Client: The target is a STAS domain-containing protein from Spartinivicinus: MEAAGSHSGEVDVMTIMTTVTNDEVIIHLGKTFKSCDVAAFVEAYCKHSSSKRLIINLEKTEYISSSALGLFINLKNHLSGGPLRFINGSDFIKKLFSPTGLDERYFIEYAASA

The starting antibody Fv, with heavy (HC) and light (LC) chains each numbered sequentially: VH: QVQLVQSGAEVKKPGSSVKVSCKASGYSFGHYALHWVRQAPGQGLEWIGYIISAYDVIEYNQNFKDKATITADESTNTAYMELSSLRSEDTAFYFCARTGPSLKYWGQGTTVTVSS VL: DIQLTQSPSSLSASVGDRVTMSCKSSQSLMRWDKNKSPLAWYQQKPGKAPKLLIYWANKLESGVPSRFSGSGSGTDFTLTISSLQPEDIATYYCHQNYQGSTFGGGTKLEIK

Predicted complex (target, then binder):
């Protein structure tokens, strides 16, 4: 991953934070996840061994665009190490994932309410 | 409140096609997955595919990807399933069903009969 | 593809009996949350659409009698009717929506 430099007119790339352990790669999404963030997300997960579990941390995420959600839904065709997993989803994320059936197709854990 | 109302029974000849409709009401149509399931006489349930029209997502059972075409019209809150190159083994009851949770809401079913 | 194998294919029992039936998945349905497997159970009576009974392996759907319960995780799942009633005559299907969507072959339940 690479933050955009001082080049005007070049692609601005948001830094996607990752946490890597022996068994896992955790990608931490920001407050929003839109179609413009998908390339950086794909690059982040492609850097790591398919033998590690790939986990998406939604702790800070309050919005996912429709186009980005559609890309998530189709992402499983590119994973070789197992299903895409989500953690720390808010009630907002629950209201997005439940109607689509994504909570049955992906492992998703919601944040404790209190 | 949530209702799924399907089009009426169809009798078709082998080699033709059929398009079954499923009109939805009582919810935000495009944001829920809507599935198609068939059941041949005396047999079990067989999943065909689903659509989530607001997100342009369609997934098919591999066995049906050359047989079925699933579409939706958000302006009329109606999903469609078209079966092509009909054969006698396509004779079945066809259901639409909506998620939330699992397949909670079902249409009444549409009989498609394929006979020469 | 995930295959679901139900057993037995048919079952006869008396009113008041405890009835169990099995659904086995060819692949684990959940590895992250041991308490949450995306497996559902449906009841279907002749000429009717299936009716959802249980979702997430063990959660009872609203309006379903409490004599129905689900258990299991991973690959092995069970539907239990604690005290069989005459209206429970039906075919029962398990269903997964984790990868594609698959129904089991069904268990036909009859009253002796």
């Amino acid at each position: 991953m690479e933050a955009a430099g001082s080049h005007s007119g070049e692609v601005d790339v948001m830094t996607i934070m990752t946490t890597v352990t022996n068994d896992e790669v955790i990608i931490h999404l920001g407050k929003t996840f839109k179609s413009c963030d998908v390339a950086a997300f794909v690059e982040a997960y492609c850097k790591h061994s398919s033998s590690k579990r790939l986990i998406i941390n939604l702790e800070k995420t309050e919005y996912i665009s429709s186009s980005a959600l559609g890309l998530f839904i189709n992402l499983k065709n590119h994973l070789s190490g197992g299903p895409l997993r989500f953690i720390n989803g808010s009630d907002f994320i629950k209201k997005l994932f439940s109607p689509t059936g994504l909570d049955e197709r992906y492992f998703i854990e919601y944040a404790a309410s209190a | 409140q949530v209702q799924l109302v399907q089009s009426g029974a169809e009798v078709k000849k082998p080699g033709s096609s059929v398009k079954v409709s499923c009109k939805a009401s009582g919810y935000s149509f495009g944001h829920y997955a809507l599935h198609w399931v068939r059941q041949a006489p005396g047999q079990g349930l067989e999943w065909i595919g689903y659509i989530i029209s607001a997100y342009d997502v369609i997934e098919y059972n591999q066995n049906f990807k050359d047989k079925a075409t699933i579409t939706a019209d958000e302006s009329t809150n109606t999903a469609y399933m078209e079966l092509s190159s009909l054969r006698s083994e396509d004779t079945a009851f066809y259901f639409c069903a909506r998620t939330g949770p699992s397949l909670k809401y079902w249409g009444q079913g549409t009989t498609v009969t394929v006979s020469s | 593809d995930i295959q679901l194998t139900q057993s037995p294919s048919s079952l006869s029992a008396s009113v008041g009996d405890r009835v169990t039936m099995s659904c086995k998945s060819s692949q684990s349905l959940m590895r992250w949350d041991k308490n949450k497997s995306p497996l559902a159970w449906y009841q279907q009576k002749p000429g009717k659409a299936p009716k959802l009974l249980i979702y997430w392996a063990n959660k009872l759907e609203s309006g379903v009698p409490s004599r129905f319960s689900g258990s299991g995780s991973g690959t092995d799942f069970t539907l239990t009717i604690s005290s069989l009633q005459p209206e429970d005559i039906a075919t029962y299907y398990c269903h997964q929506n984790y990868q594609g969507s698959t129904f089991g072959g069904g268990t036909k339940l009859e009253i002796k």

Consultant: Every structure and outcome here comes from a model's prediction rather than an experiment.

Client: Any binding benefit from LC Trp32 to Phe?

Consultant: No predicted benefit, and no harm. The smaller ring still rests on target Arg85 and Phe107 but lets go of Ile55. A backbone hydrogen bond from HC Ala33 to target Pro99 also disappears. The starting design remains the parent, the best so far.

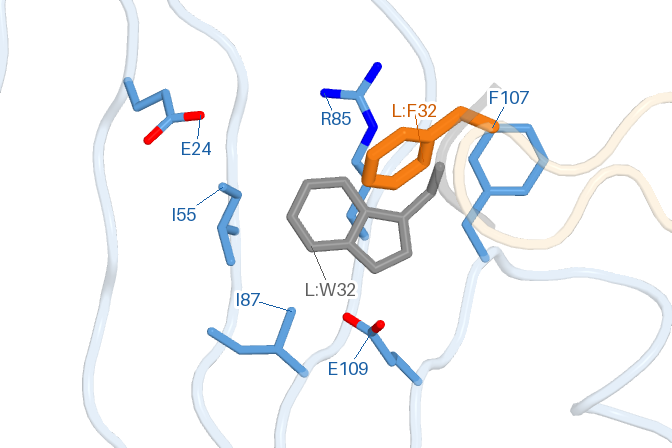
LC Trp32 to Phe near target Ile55, Arg85 and Phe107, with the old side chain gray, the new one orange and the target blue. Dashes in these pictures mark polar contacts in a single prediction; the discussion ignores those that don't recur across predictions.

Client: Do HC Tyr55 to Glu and LC Arg31 to Lys together weaken or strengthen the grip?

Consultant: They weaken the predicted grip greatly, leaving no reliable placement. HC Tyr55 lies against target Ser66, Leu69 and Thr100, while LC Arg31 has no consistent partner. Putting a charge on that partly oily patch is the likelier cause, though the swaps aren't separated.

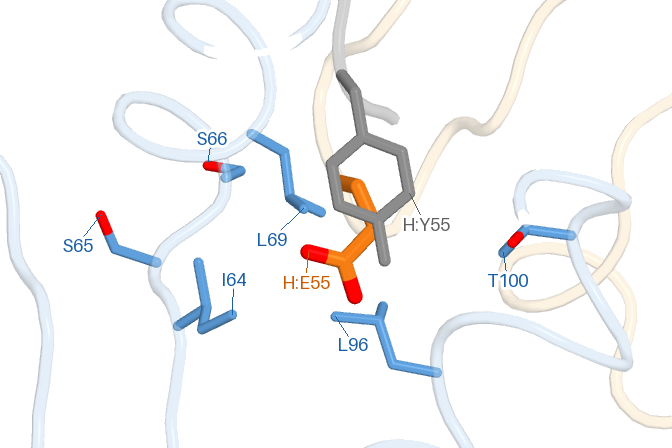
HC Tyr55 to Glu near target Ser66, Leu69 and Thr100.

Client: Does HC Glu59 to Lys with LC Gly100 to His bring stronger binding?

Consultant: No, predicted binding weakens sharply, and the position on the target becomes uncertain. Both original residues hold target Arg105, the glutamate by a salt bridge and the glycine through its backbone. Lysine would set like charges together, although the histidine may contribute.

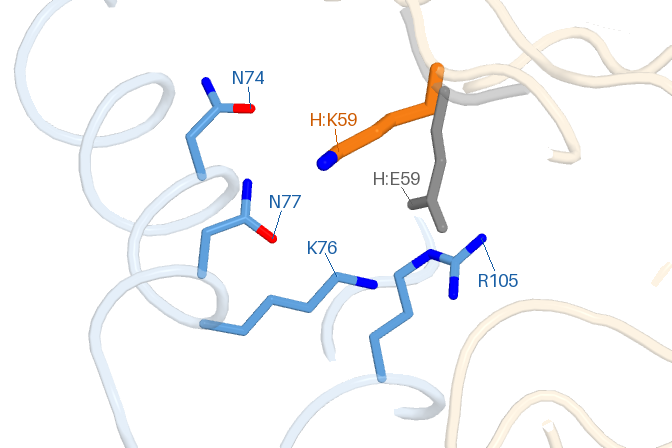
HC Glu59 to Lys near target Asn77 and Arg105, with the variant laid onto the parent's pose.

Client: Is the variant with HC Tyr55 to Phe and LC Tyr98 to Trp worse than the parent?

Consultant: Yes, it is predicted to be far worse, with no dependable docking. The first swap removes a hydroxyl near target Ser66; the second enlarges a ring lying against target Arg105. Either could matter, so staying aromatic is no guarantee.

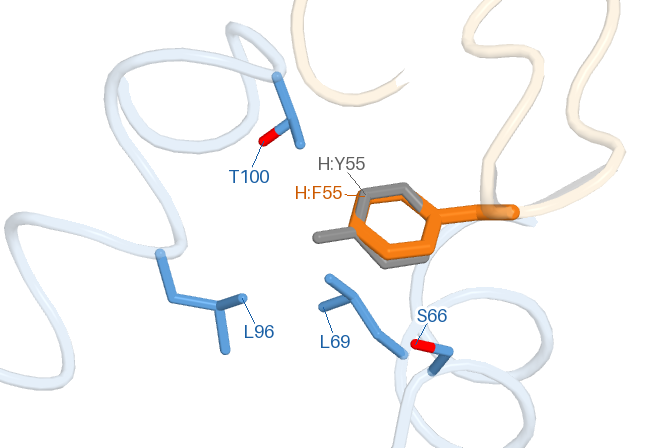
HC Tyr55 to Phe near target Ser66, Leu69 and Thr100, with the variant laid onto the parent's pose.

Client: Any benefit from HC His31 to Lys?

Consultant: Yes, a predicted benefit, and this becomes the parent. The contacts don't explain it: both residues merely graze target Pro99 and Thr100, and LC Gly100 even loses its hydrogen bond to target Arg105.

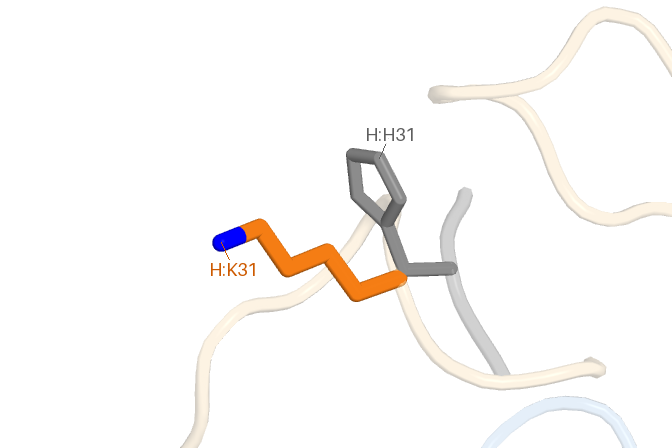
HC His31 to Lys, with no target residue close enough to draw.

Client: Does HC Tyr32 to Arg weaken or strengthen the grip?

Consultant: It weakens it severely in the prediction, and no convincing complex forms. The tyrosine sits against target Pro99. Aromatic faces pair well with proline rings, and a flexible, charged arginine is probably a poor substitute.

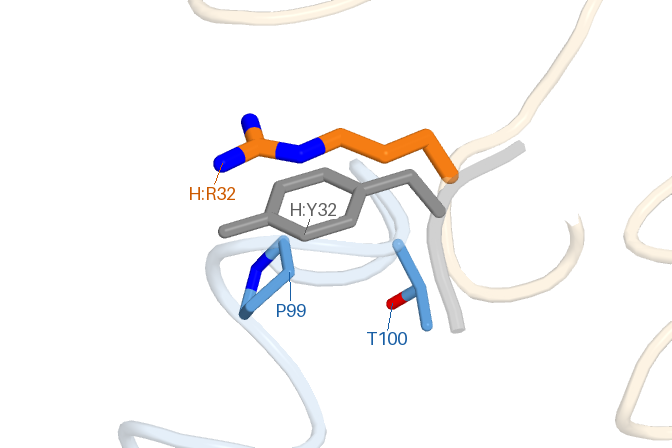
HC Tyr32 to Arg near target Pro99 and Thr100.

Client: Do HC Tyr50 to Gln and HC Thr99 to His bring stronger binding?

Consultant: Yes, stronger binding is predicted, and both carry forward. HC position 50 makes only glancing contacts before and after. The threonine hydrogen-bonds to the backbone of target Pro99; histidine bonds to that of Ser98 instead and nestles against Pro99, Gly101 and Glu104. HC Ser102 also gains backbone and side-chain hydrogen bonds to target Glu104. Fuller coverage of this stretch plausibly helps, but this step can't divide the credit.

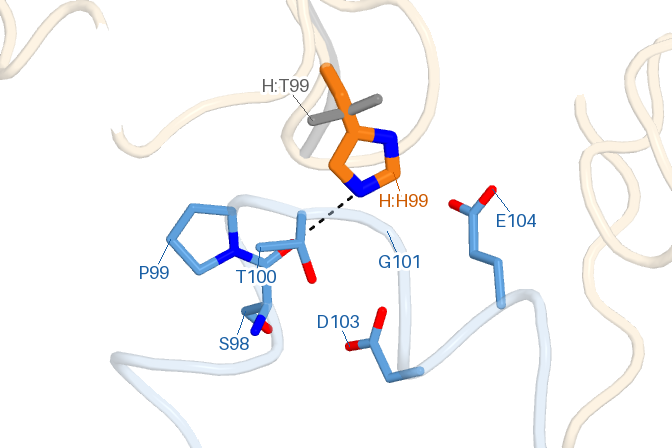
HC Thr99 to His near target Ser98, Pro99, Gly101 and Glu104.

Client: Is HC Pro101 to Val with LC Tyr98 to Glu worse than the parent?

Consultant: No, it is equivalent in the model, so the parent stands. Valine, like proline, only brushes target Glu104. The glutamate keeps contact with target Arg105 and trades a backbone hydrogen bond to Lys76 for a salt bridge, while LC Trp32 slips off target Phe107. An exposed charge pair may gain little over contact with water.

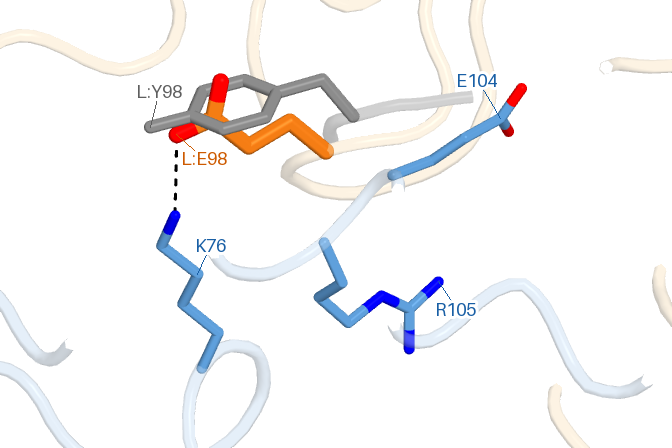
LC Tyr98 to Glu near target Lys76, Glu104 and Arg105.

Client: Any benefit from HC Tyr32 to Trp?

Consultant: No benefit or harm is predicted. Tryptophan covers target Pro99 as tyrosine does. Set beside the arginine result, this suggests that an aromatic face matters here and extra size adds nothing.

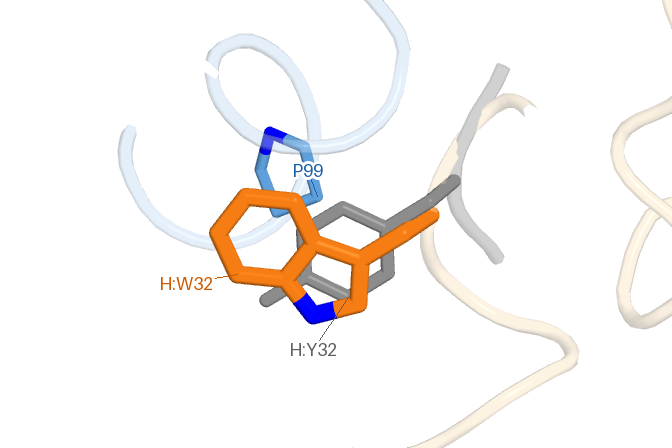
HC Tyr32 to Trp near target Pro99.

Client: Does LC Asn97 to Ser weaken or strengthen the grip?

Consultant: Neither; the modelled grip is essentially unchanged. Asparagine leans on target Glu104, whereas serine hydrogen-bonds to it. Meanwhile HC Ser102 loses its side-chain bond to that glutamate, so the changes may cancel.

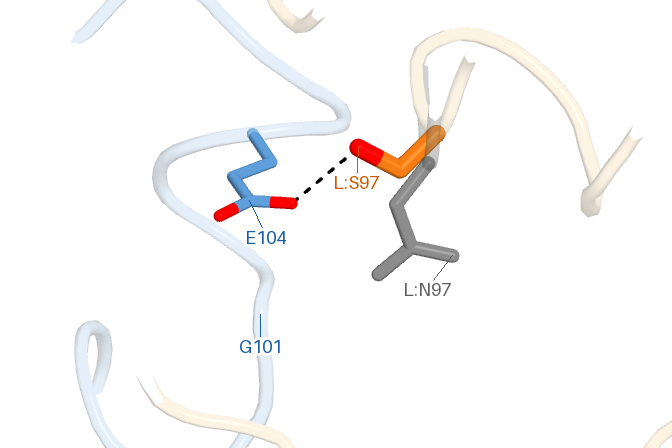
LC Asn97 to Ser near target Gly101 and Glu104.

Client: Does HC Ile58 to Ser bring stronger binding?

Consultant: No, predicted binding matches the parent. Neither side chain makes lasting contact with the target, which probably explains the indifference.

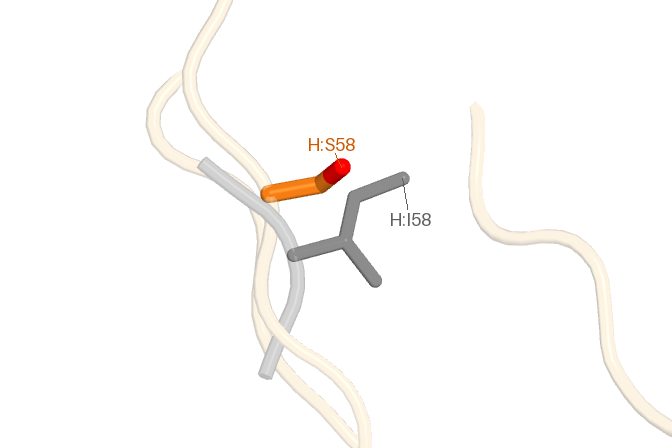
HC Ile58 to Ser, with no target residue close enough to draw.

Client: Is HC Pro101 to Ser worse than the parent?

Consultant: No, it is computed to be equivalent. The faint touch on target Glu104 goes, as do the side-chain bond from HC Ser102 to that residue and the contact of LC Trp32 with target Phe107. These appear dispensable.

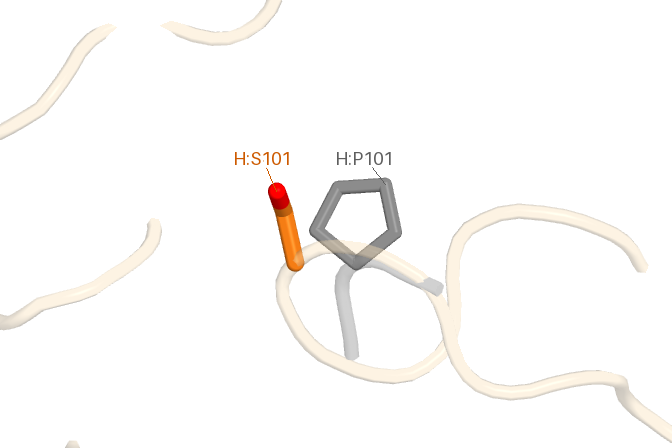
HC Pro101 to Ser, with no target residue close enough to draw.

Client: Any benefit from HC Ser102 to Gly with LC Gly100 to Gln?

Consultant: Yes, a predicted benefit, and both enter the parent. Without a side chain, HC Gly102 still bonds to target Glu104 through its backbone. LC Gln100 reaches target Asn77, where glycine had no steady partner. LC Gln99 gains packing and a hydrogen bond at target Lys76, and HC Tyr55 a backbone bond to target Ser66. These may outweigh the lost contacts of HC Ile52 with target Ile73 and LC Tyr98 with the target Lys76 backbone, though neither swap can claim the gain alone.

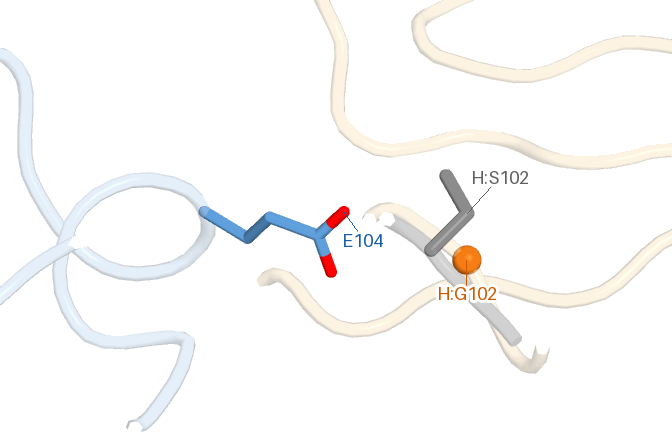
HC Ser102 to Gly near target Glu104.

Client: Does LC Arg31 to Ser weaken or strengthen the grip?

Consultant: Neither, by prediction. Arginine skims target Pro83 and serine skims Phe107, so little seems at stake. HC Tyr55 loses its bond to target Ser66 without evident cost.

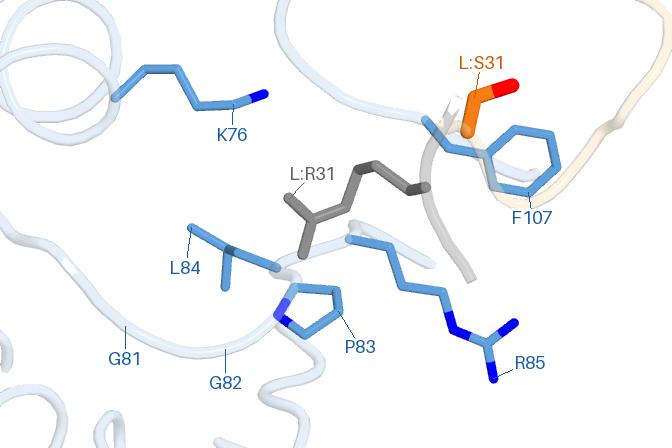
LC Arg31 to Ser near target Pro83, Arg85 and Phe107.

Client: Does LC Arg31 to His bring stronger binding?

Consultant: No, expected binding matches the parent, which stays. Histidine does far more than arginine, bonding to the backbone of target Glu104 and lying against Arg105, Tyr106 and Phe107. LC Trp32 also regains target Ile55, and LC Tyr98 its bond to target Lys76. Why these additions bring no gain is unclear.

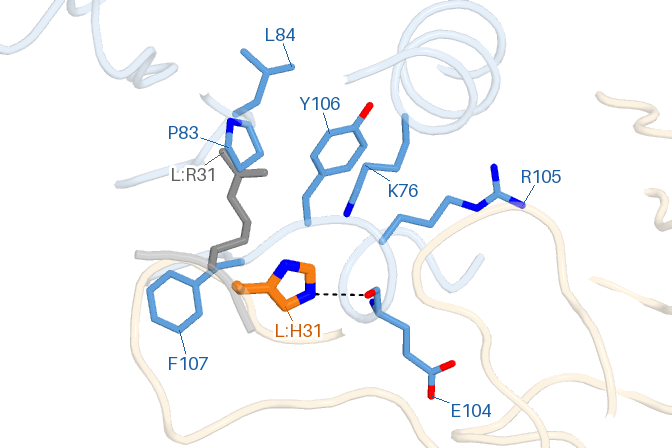
LC Arg31 to His near target Glu104, Arg105, Tyr106 and Phe107.

Client: Is HC Pro101 to Gly with LC Asp33 to Arg worse than the parent?

Consultant: Yes, it is predicted to be worse. The aspartate's salt bridge to target Arg85 is gone, and arginine only grazes target Glu109. LC Gln99 releases target Lys76 and HC Tyr55 its bond to target Ser66, though LC Tyr98 picks up target Arg105. HC position 101 stays marginal and tolerates valine and serine, so I suspect the charge reversal, but glycine could also loosen its loop.

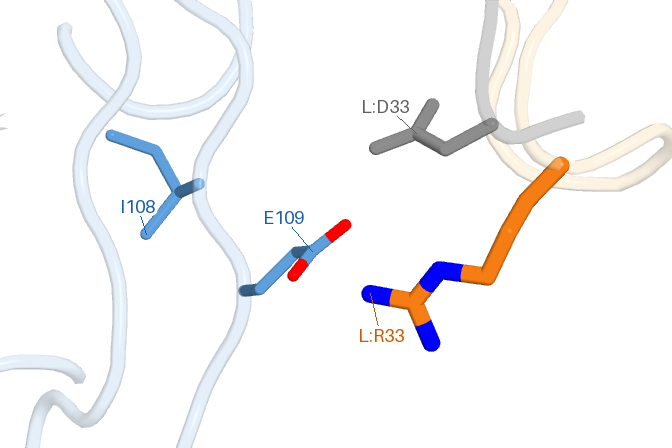
LC Asp33 to Arg near target Ile108 and Glu109, with the parent laid onto the new pose.

Client: Any benefit from HC His99 to Tyr?

Consultant: None; it is a predicted liability. Tyrosine touches target Pro99 through Gly101, plus Glu104, but lacks histidine's bond to the Ser98 backbone. The backbone bonds from HC Gly102 to target Glu104 and HC Tyr55 to target Ser66 also go, and HC Ala33 leaves target Thr100. A new bond from LC Trp56 to target Glu104 apparently can't compensate. The larger ring probably disturbs a close fit.

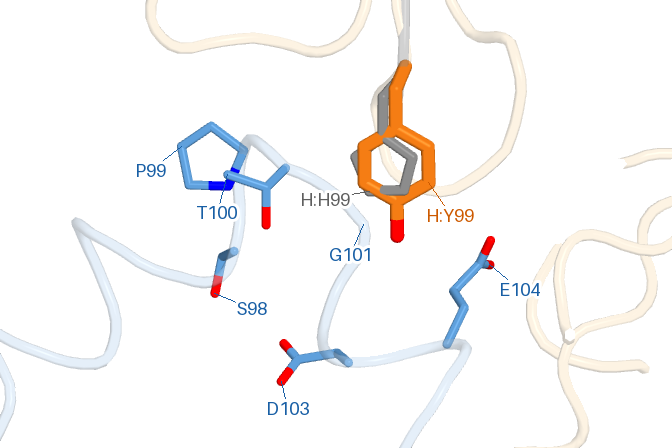
HC His99 to Tyr near target Ser98, Pro99, Gly101 and Glu104.

Client: Which design is best overall?

Consultant: The one carrying HC His31 to Lys, HC Tyr50 to Gln, HC Thr99 to His, HC Ser102 to Gly and LC Gly100 to Gln. It is predicted to bind far better than the start, with a confidently modelled interface.

Its sequence: VH: QVQLVQSGAEVKKPGSSVKVSCKASGYSFGKYALHWVRQAPGQGLEWIGQIISAYDVIEYNQNFKDKATITADESTNTAYMELSSLRSEDTAFYFCARHGPGLKYWGQGTTVTVSS VL: DIQLTQSPSSLSASVGDRVTMSCKSSQSLMRWDKNKSPLAWYQQKPGKAPKLLIYWANKLESGVPSRFSGSGSGTDFTLTISSLQPEDIATYYCHQNYQQSTFGGGTKLEIK

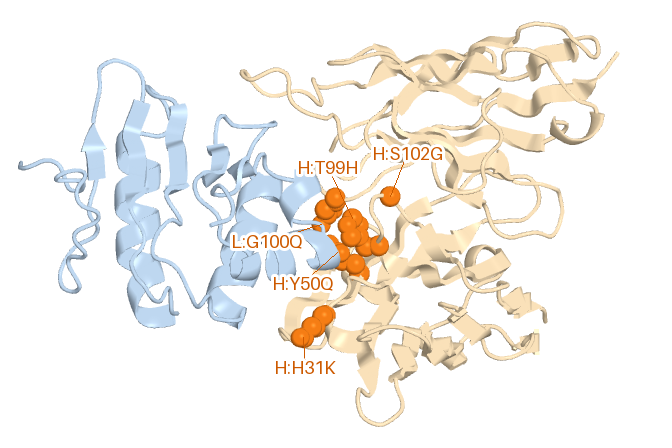
The final complex, with the target pale blue, the binder pale orange and side chains differing from the start as orange spheres.

Client: What does this target want from a binder?

Consultant: The predictions favor a close fit along target Ser98 to Glu104: an aromatic ring at HC 32 over Pro99, histidine at HC 99 bonding to the Ser98 backbone, and backbone bonds from HC Ala33 and HC Gly102. A small polar residue at LC 97 suits target Glu104.

They also favor keeping HC Tyr55 and HC Val57 on the patch around target Leu69, acids at HC 59 and LC 33 facing target Arg105 and Arg85, and an aromatic at LC 32. Glutamines at LC 99 and 100 suit the polar target Lys76 and Asn77. HC Lys31 is favored for unclear reasons, while HC 58 and LC 31 allow latitude.

Avoid arginine at HC 32 and tyrosine at HC 99. Be wary of reversing either acid or replacing HC Tyr55, though that evidence comes only from paired swaps.